The most distinctive residue of this site is the serine of an aspartate-serine-leucine motif, where acyl carrier proteins hold their phosphopantetheine arm. The target is an acyl carrier protein from Streptomyces, and the binder is a 126-residue nanobody. Every structure and change in binding described here is computed, not measured.

Target sequence: MTKGYSTVVDILVDKFRCAEEELTPATTVEDVDLDSLAQVEFAITLENRIGRPFSEDQLTLDTTLGEIAAAVESSLSVGTSYEK

Starting nanobody: QVQLVESGGGLVQPGGSLRLSCAASGFESLPRPPRLMGWFRQAPGQGLEAVAAIDVSSGTPYYADSVKGRFTISRDNSKNTLYLQMNSLRAEDTAVYYCAAILGDRRKLRGYLYYWGQGTLVTVSS

Modelled complex:
Amino acid sequence: MTKGYSTVVDILVDKFRCAEEELTPATTVEDVDLDSLAQVEFAITLENRIGRPFSEDQLTLDTTLGEIAAAVESSLSVGTSYEK
Amino acid sequence: QVQLVESGGGLVQPGGSLRLSCAASGFESLPRPPRLMGWFRQAPGQGLEAVAAIDVSSGTPYYADSVKGRFTISRDNSKNTLYLQMNSLRAEDTAVYYCAAILGDRRKLRGYLYYWGQGTLVTVSS
Repeated sequence: MTKGYSTVVDILVDKFRCAEEELTPATTVEDVDLDSLAQVEFAITLENRIGRPFSEDQLTLDTTLGEIAAAVESSLSVGTSYEK
Repeated sequence: QVQLVESGGGLVQPGGSLRLSCAASGFESLPRPPRLMGWFRQAPGQGLEAVAAIDVSSGTPYYADSVKGRFTISRDNSKNTLYLQMNSLRAEDTAVYYCAAILGDRRKLRGYLYYWGQGTLVTVSS
């Protein structure tokens, strides 16, 4: 959660100019208030950072930042990287 | 098979204009049309940045803050051609511009199918 959550927050703050103090693990993607284009950019950025795609159901408007962070942390812990 | 082919890039002076085109083919074989079509760009040494997109069903355009008021996205009303009119160009707009088509549910950020072109280079320099 610490490294995974930090990764998610850093992307939202640095790239999408979100206020860090307004982000919590319970915050949903919808609560971040990204438009459709920003939502796609966020997903692509996350996948590039972890080196693997999310499944369709792992990353939705109802998904929380905590859930995304757990998925990111799981990928970092397994050390799975694929050369495309 | 889906193909996206960008064109219209080139060298232009600051303050100038360019119009990018994206010729799309192969969408008729898909079970449904793309949800979004749009433009992304990548400058040397930087990550991919969203520029503009259009919701295929509603026609609603979306723009990055950095290009609002300067760029206009549109689709040919007859088919699968996407345009980006770029006005008041600045040095920071220099990048390879990629056309993209995104399938998937509106509520799902990660669709299975992202289709990308090969890109067209836009250089804004005096």

Numbering runs sequentially along each chain, following no antibody scheme. Swaps are made in the template, the best nanobody so far, and residues are the binder's unless assigned to the target.

## Design 1

Y to R at position 62 accompanies R to G at position 110. Y62, in CDR2, rests against target D35, S36 and L37, while R110, in CDR3, forms a salt bridge with target E47 and hydrogen-bonds to the backbone of target F54. The variant is predicted to bind about as well as the template, which stays. R62 loses target S36 and G110 makes little contact, but G111 gains a backbone bond with target F54 and R32 pairs with target E56. Gains and losses may cancel.

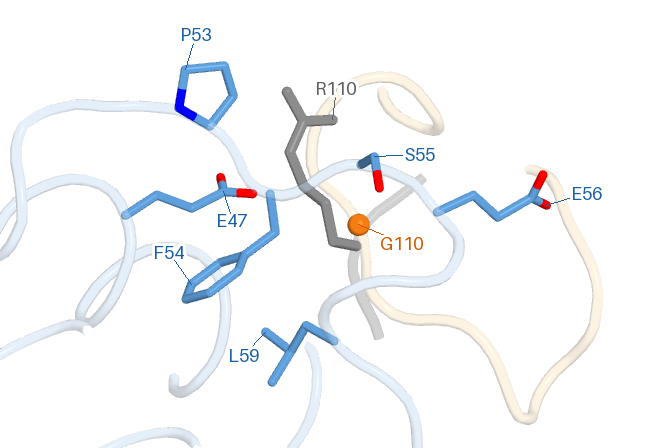
R (gray) to G (orange) at position 110, with target residues including E47, F54 and L59 in blue. Only one of the repeated predictions is pictured each time, with dashes for its possible hydrogen bonds; the description keeps to bonds found in a majority of the models.

## Design 2

The swaps are R to H at position 35, Y to F at position 62 and G to P at position 104. Y62 covers the target's serine motif, R35 grazes target S36 and V40, and G104 has no stable partner. The predicted effect is much weaker binding. The complex cannot be placed reliably, so contacts offer no explanation.

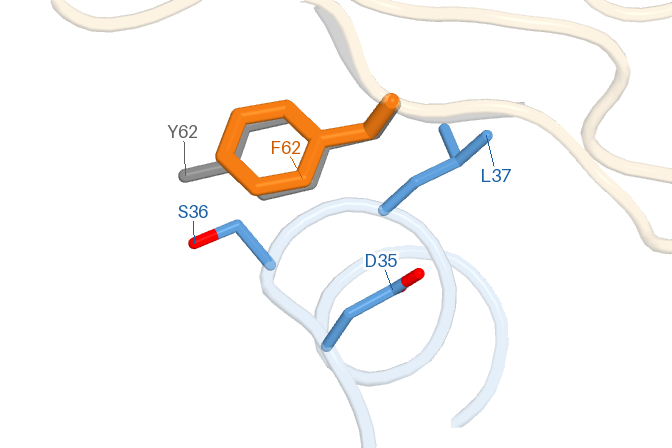
Y to F at position 62, overlaid on the template's pose beside target D35, S36 and L37.

## Design 3

Y to V at position 62 shrinks the side chain over the same motif, and G to H at position 104 enlarges a residue without steady contact. Predicted binding worsens sharply, again with no dependable pose. Losing the tyrosine, the flexible glycine or both could be responsible.

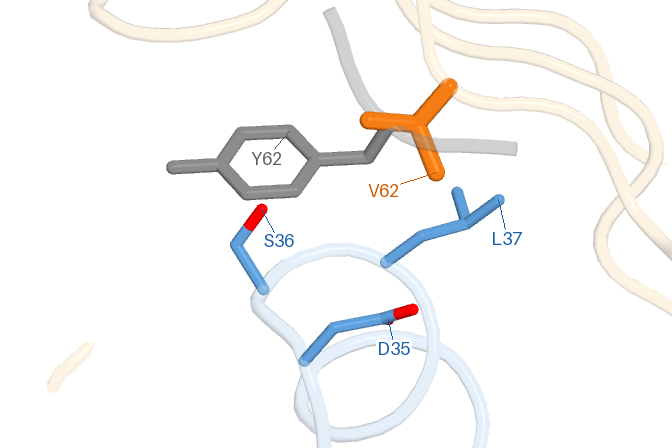
Y to V at position 62, beside target D35, S36 and L37.

## Design 4

L to S at position 36 alters a CDR1 residue lying against target S36. Grafting it onto the template greatly loosens the modelled grip, and no trustworthy pose emerges. Given its modest contact, the leucine may also support the binder's own loops.

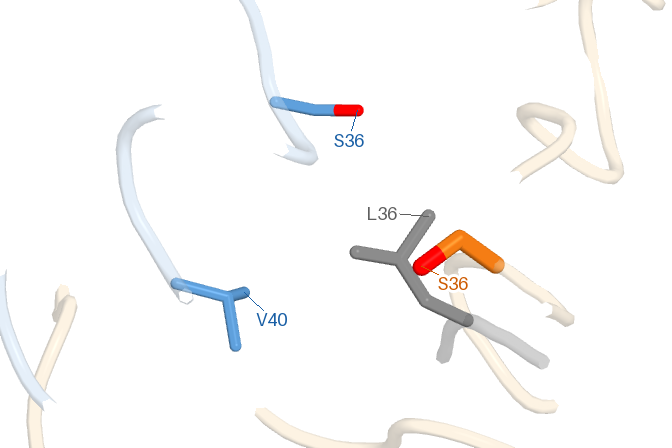
L to S at binder position 36, near target S36 and V40.

## Design 5

R to G at position 110, now alone, removes the side chain reaching target E47 and F54. Affinity is predicted to increase, and this becomes the template. G110 forms a backbone hydrogen bond with target L59, and Y112 settles on target V40. A close main-chain approach seems worth more than the salt bridge. By comparison, R62 appears to have cancelled this benefit in design 1.

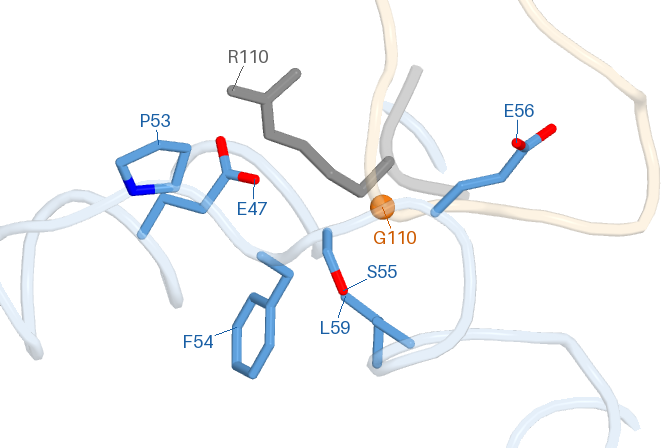
R to G at position 110, near target E47, F54 and L59.

## Design 6

This design combines L to Q at position 109, G to S at position 110 and Y to R at position 112. L109 nestles among target Q39, L59 and L61, G110 bonds to target L59, and Y112 meets target V40. The result is predicted to be a poorer binder. Q109 keeps the leucine's partners, but S110 loses the backbone bond and R112 disengages. A polar amide may also suit the target's leucines poorly.

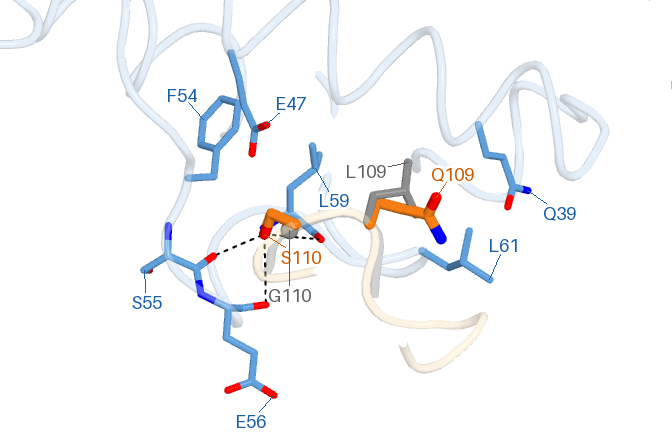
L to Q at position 109 and G to S at position 110, near target Q39, L59 and L61.

## Design 7

L to M at position 36 joins R to Y at position 107 and G to M at position 110. L36 touches target S36, R107 forms salt bridges with target E30 and D62, and G110 bonds to target L59. The variant is expected to be less able to bind. Both methionines preserve those contacts, and M110 adds others, including target A43 and F54. Y107 hydrogen-bonds to target D62 but lacks a charge, a plausible cost beside these acids.

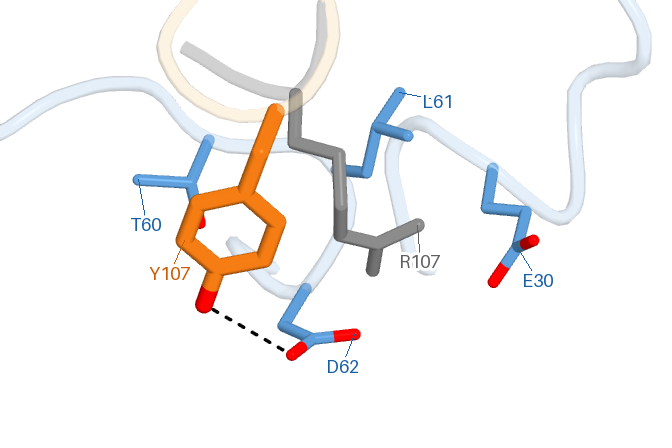
R to Y at position 107, near target E30, L61 and D62.

## Design 8

The swaps are D to E at position 105, K to S at position 108 and Y to L at position 112. D105 has no steady partner, K108 pairs with target E56, and Y112 lies on target V40. Binding is predicted to strengthen, and all three swaps enter the template. S108 hydrogen-bonds to the target backbone at E56 and L59, which may outweigh both the lost salt bridge and the like charges of E105 and target E56. L112 only brushes target V40. No swap can be credited individually.

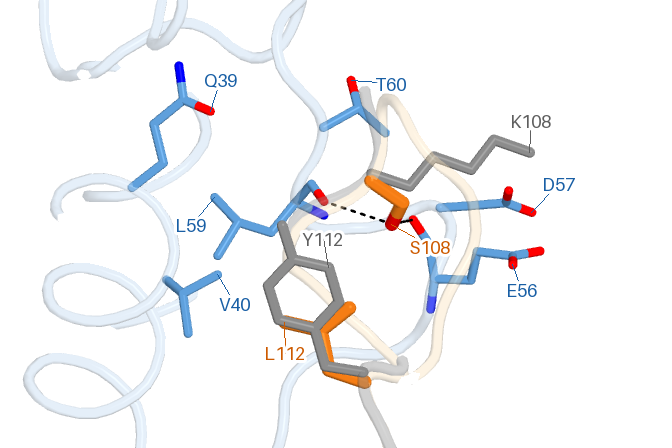
K to S at position 108 and Y to L at position 112, near target V40, E56 and L59.

## Design 9

Y to N at position 62 comes with L to T at position 109 and Y to S at position 114. The old residues cover, respectively, the target's serine motif, its Q39 and L59, and its I44. Computed binding worsens greatly. N62 and T109 add hydrogen bonds, but N62 misses target L37 and S114 leaves target I44. Small polar groups apparently cannot replace the nonpolar packing.

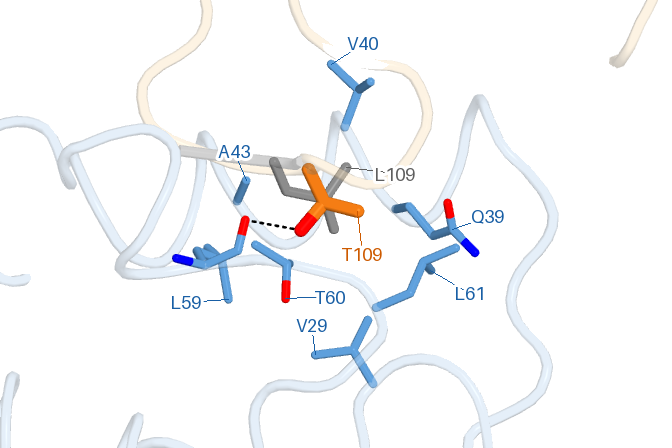
L to T at position 109, near target Q39, L59 and L61.

## Design 10

Y to N at position 62 returns, with R to N at position 107 and L to I at position 109. Y62 covers the motif, R107 pairs with target E30 and D62, and L109 meets target Q39 and L59. These swaps loosen the predicted grip considerably. I109 retains the leucine's contacts, so suspicion falls on N62, which again misses target L37, and N107, which forfeits the salt bridges.

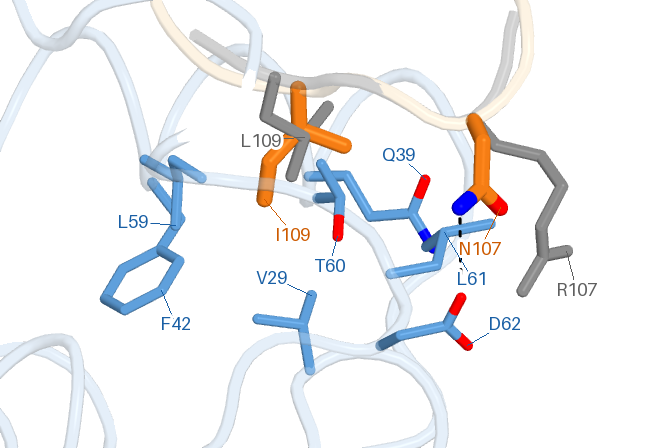
L to I at position 109 and R to N at position 107, near target Q39, L59, L61 and D62.

## Design 11

R to E at position 32 and M to I at position 37 change CDR1 residues with no lasting target contact. Affinity is expected to increase, and both swaps join the template. Neither new residue engages the target, although L109 now reaches target V40. The contacts explain little, and the effect may be indirect, through loop shape.

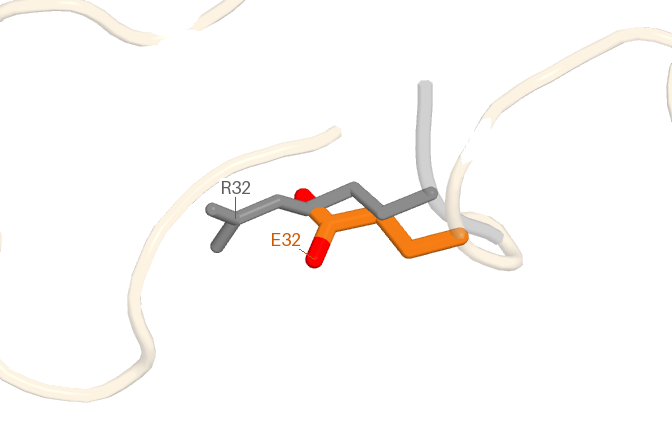
R to E at position 32, with no target residue near enough to draw.

## Design 12

The swaps are E to H at position 105, G to L at position 110 and G to S at position 111. E105 lies against target E56, while G110 and G111 bond to the target backbone at L59 and F54, respectively. The prediction is a far poorer binder. H105 and S111 make no steady contact, and L110 leans on the target loop without the backbone bond. Side chains may prevent the close fit that the glycines allow.

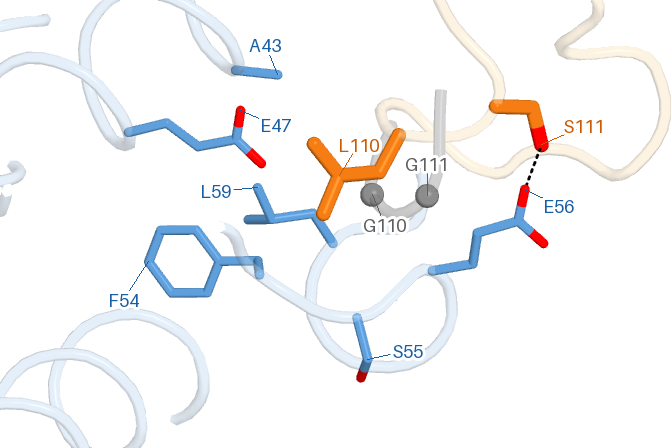
G to L at position 110 and G to S at position 111, near target F54, E56 and L59.

## Design 13

L to Y at position 36 accompanies I to P at position 102 and G to R at position 110. L36 and I102 skim target V40, and G110 bonds to target L59. The variant is modelled as much less able to bind. With no reliable pose the cause is unresolved, though proline could distort CDR3.

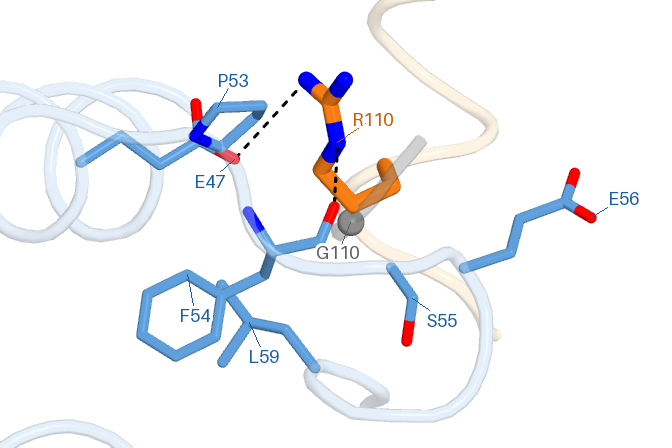
G to R at position 110, near target E47, F54 and L59.

## Design 14

This design carries R to W at position 35, A to I at position 53 and S to F at position 108. R35 grazes target V40, A53 touches target L37, and S108 bonds to the backbone of target E56. Binding is predicted to become far weaker. All three replacements add packing, but F108 cannot make the serine's hydrogen bond, and A50 loses its bond to target E41. The bulk may shift the binder.

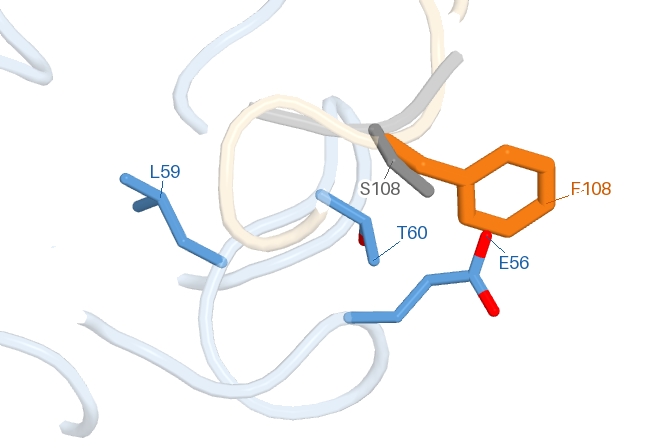
S to F at position 108, near target E56, L59 and T60.

## Design 15

E to Y at position 32 and S to G at position 58 accompany G to R at position 110. Of the old residues, only G110 engages the target, at its L59. Predicted binding worsens markedly. Y32 and G58 remain unengaged, while R110 recovers the salt bridge to target E47 and loses the bond to target L59. Reversing design 5 probably contributes to the decline.

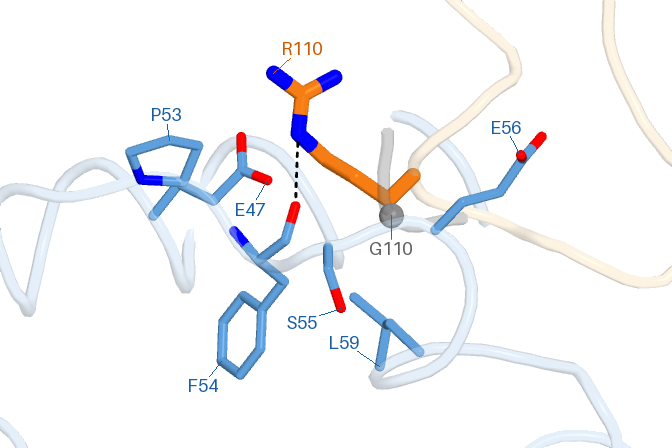
G to R at position 110, near target E47, F54 and E56.

## Design 16

L to Y at position 109 replaces a residue seated among target Q39, V40, L59 and L61. Grafting it onto the template loosens the computed grip. Y109 keeps the same partners and backbone bond, so the contacts give no clear reason. The ring may simply fit less comfortably.

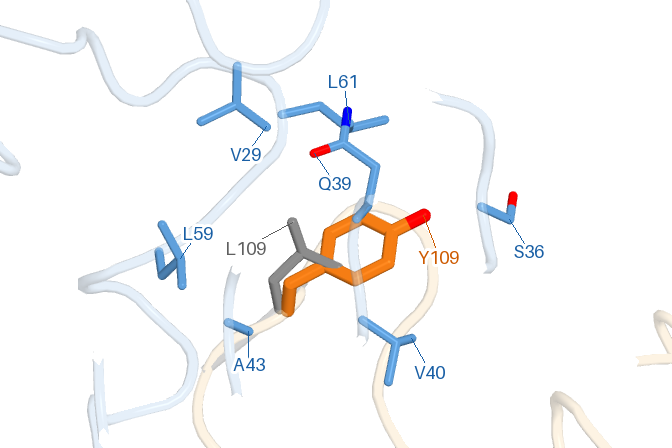
L to Y at position 109, among target Q39, V40, L59 and L61.

## Design 17

A to M at position 53 and G to F at position 110 enlarge residues that meet target L37 and L59, respectively. Affinity is expected to fall steeply. M53 keeps its partner, and F110 spreads across target A43, L46, E47, F54 and L59, but the hydrogen bonds from positions 108 and 110 disappear. Extra packing again seems a poor exchange for them.

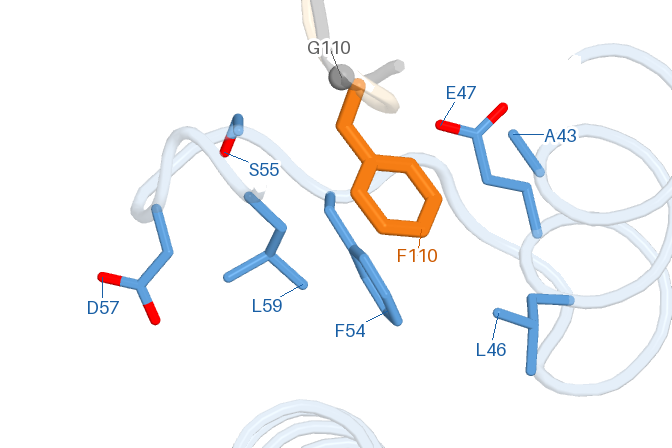
G to F at position 110, near target A43, L46, F54 and L59.

## What the predictions favor

Design 11 is the best overall and is predicted to bind far better than the starting nanobody. It carries E32, I37, E105, S108, G110 and L112.

Final sequence: QVQLVESGGGLVQPGGSLRLSCAASGFESLPEPPRLIGWFRQAPGQGLEAVAAIDVSSGTPYYADSVKGRFTISRDNSKNTLYLQMNSLRAEDTAVYYCAAILGERRSLGGLLYYWGQGTLVTVSS

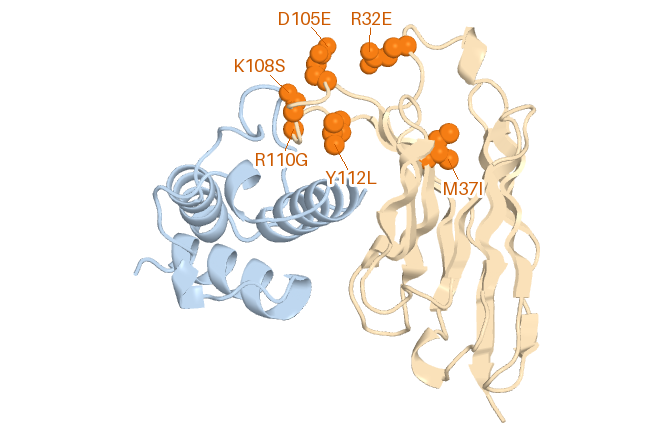
The final complex, with the target pale blue, the binder pale orange and side chains that differ from the start as orange spheres.

The predictions favor a CDR3 whose main chain lies along the target's loop, with backbone bonds from R107 to target L61, from L109 and G110 to target L59, and from G111 to target F54. Single swaps support glycine over arginine at position 110, leucine over tyrosine at 109, and leucine over serine at 36.

Combined swaps suggest, less firmly, a positive side chain at 107 for target E30 and D62, a small hydrogen-bonding one at 108, and glycine at 111. They also favor tyrosine at 62, over the serine motif, and at 114, against target I44, with a small residue at 53 beside target L37. The predictions discourage trading those tyrosines for small polar residues, placing proline early in CDR3, and adding bulk at 108 or 110, even where it brings more packing or a salt bridge.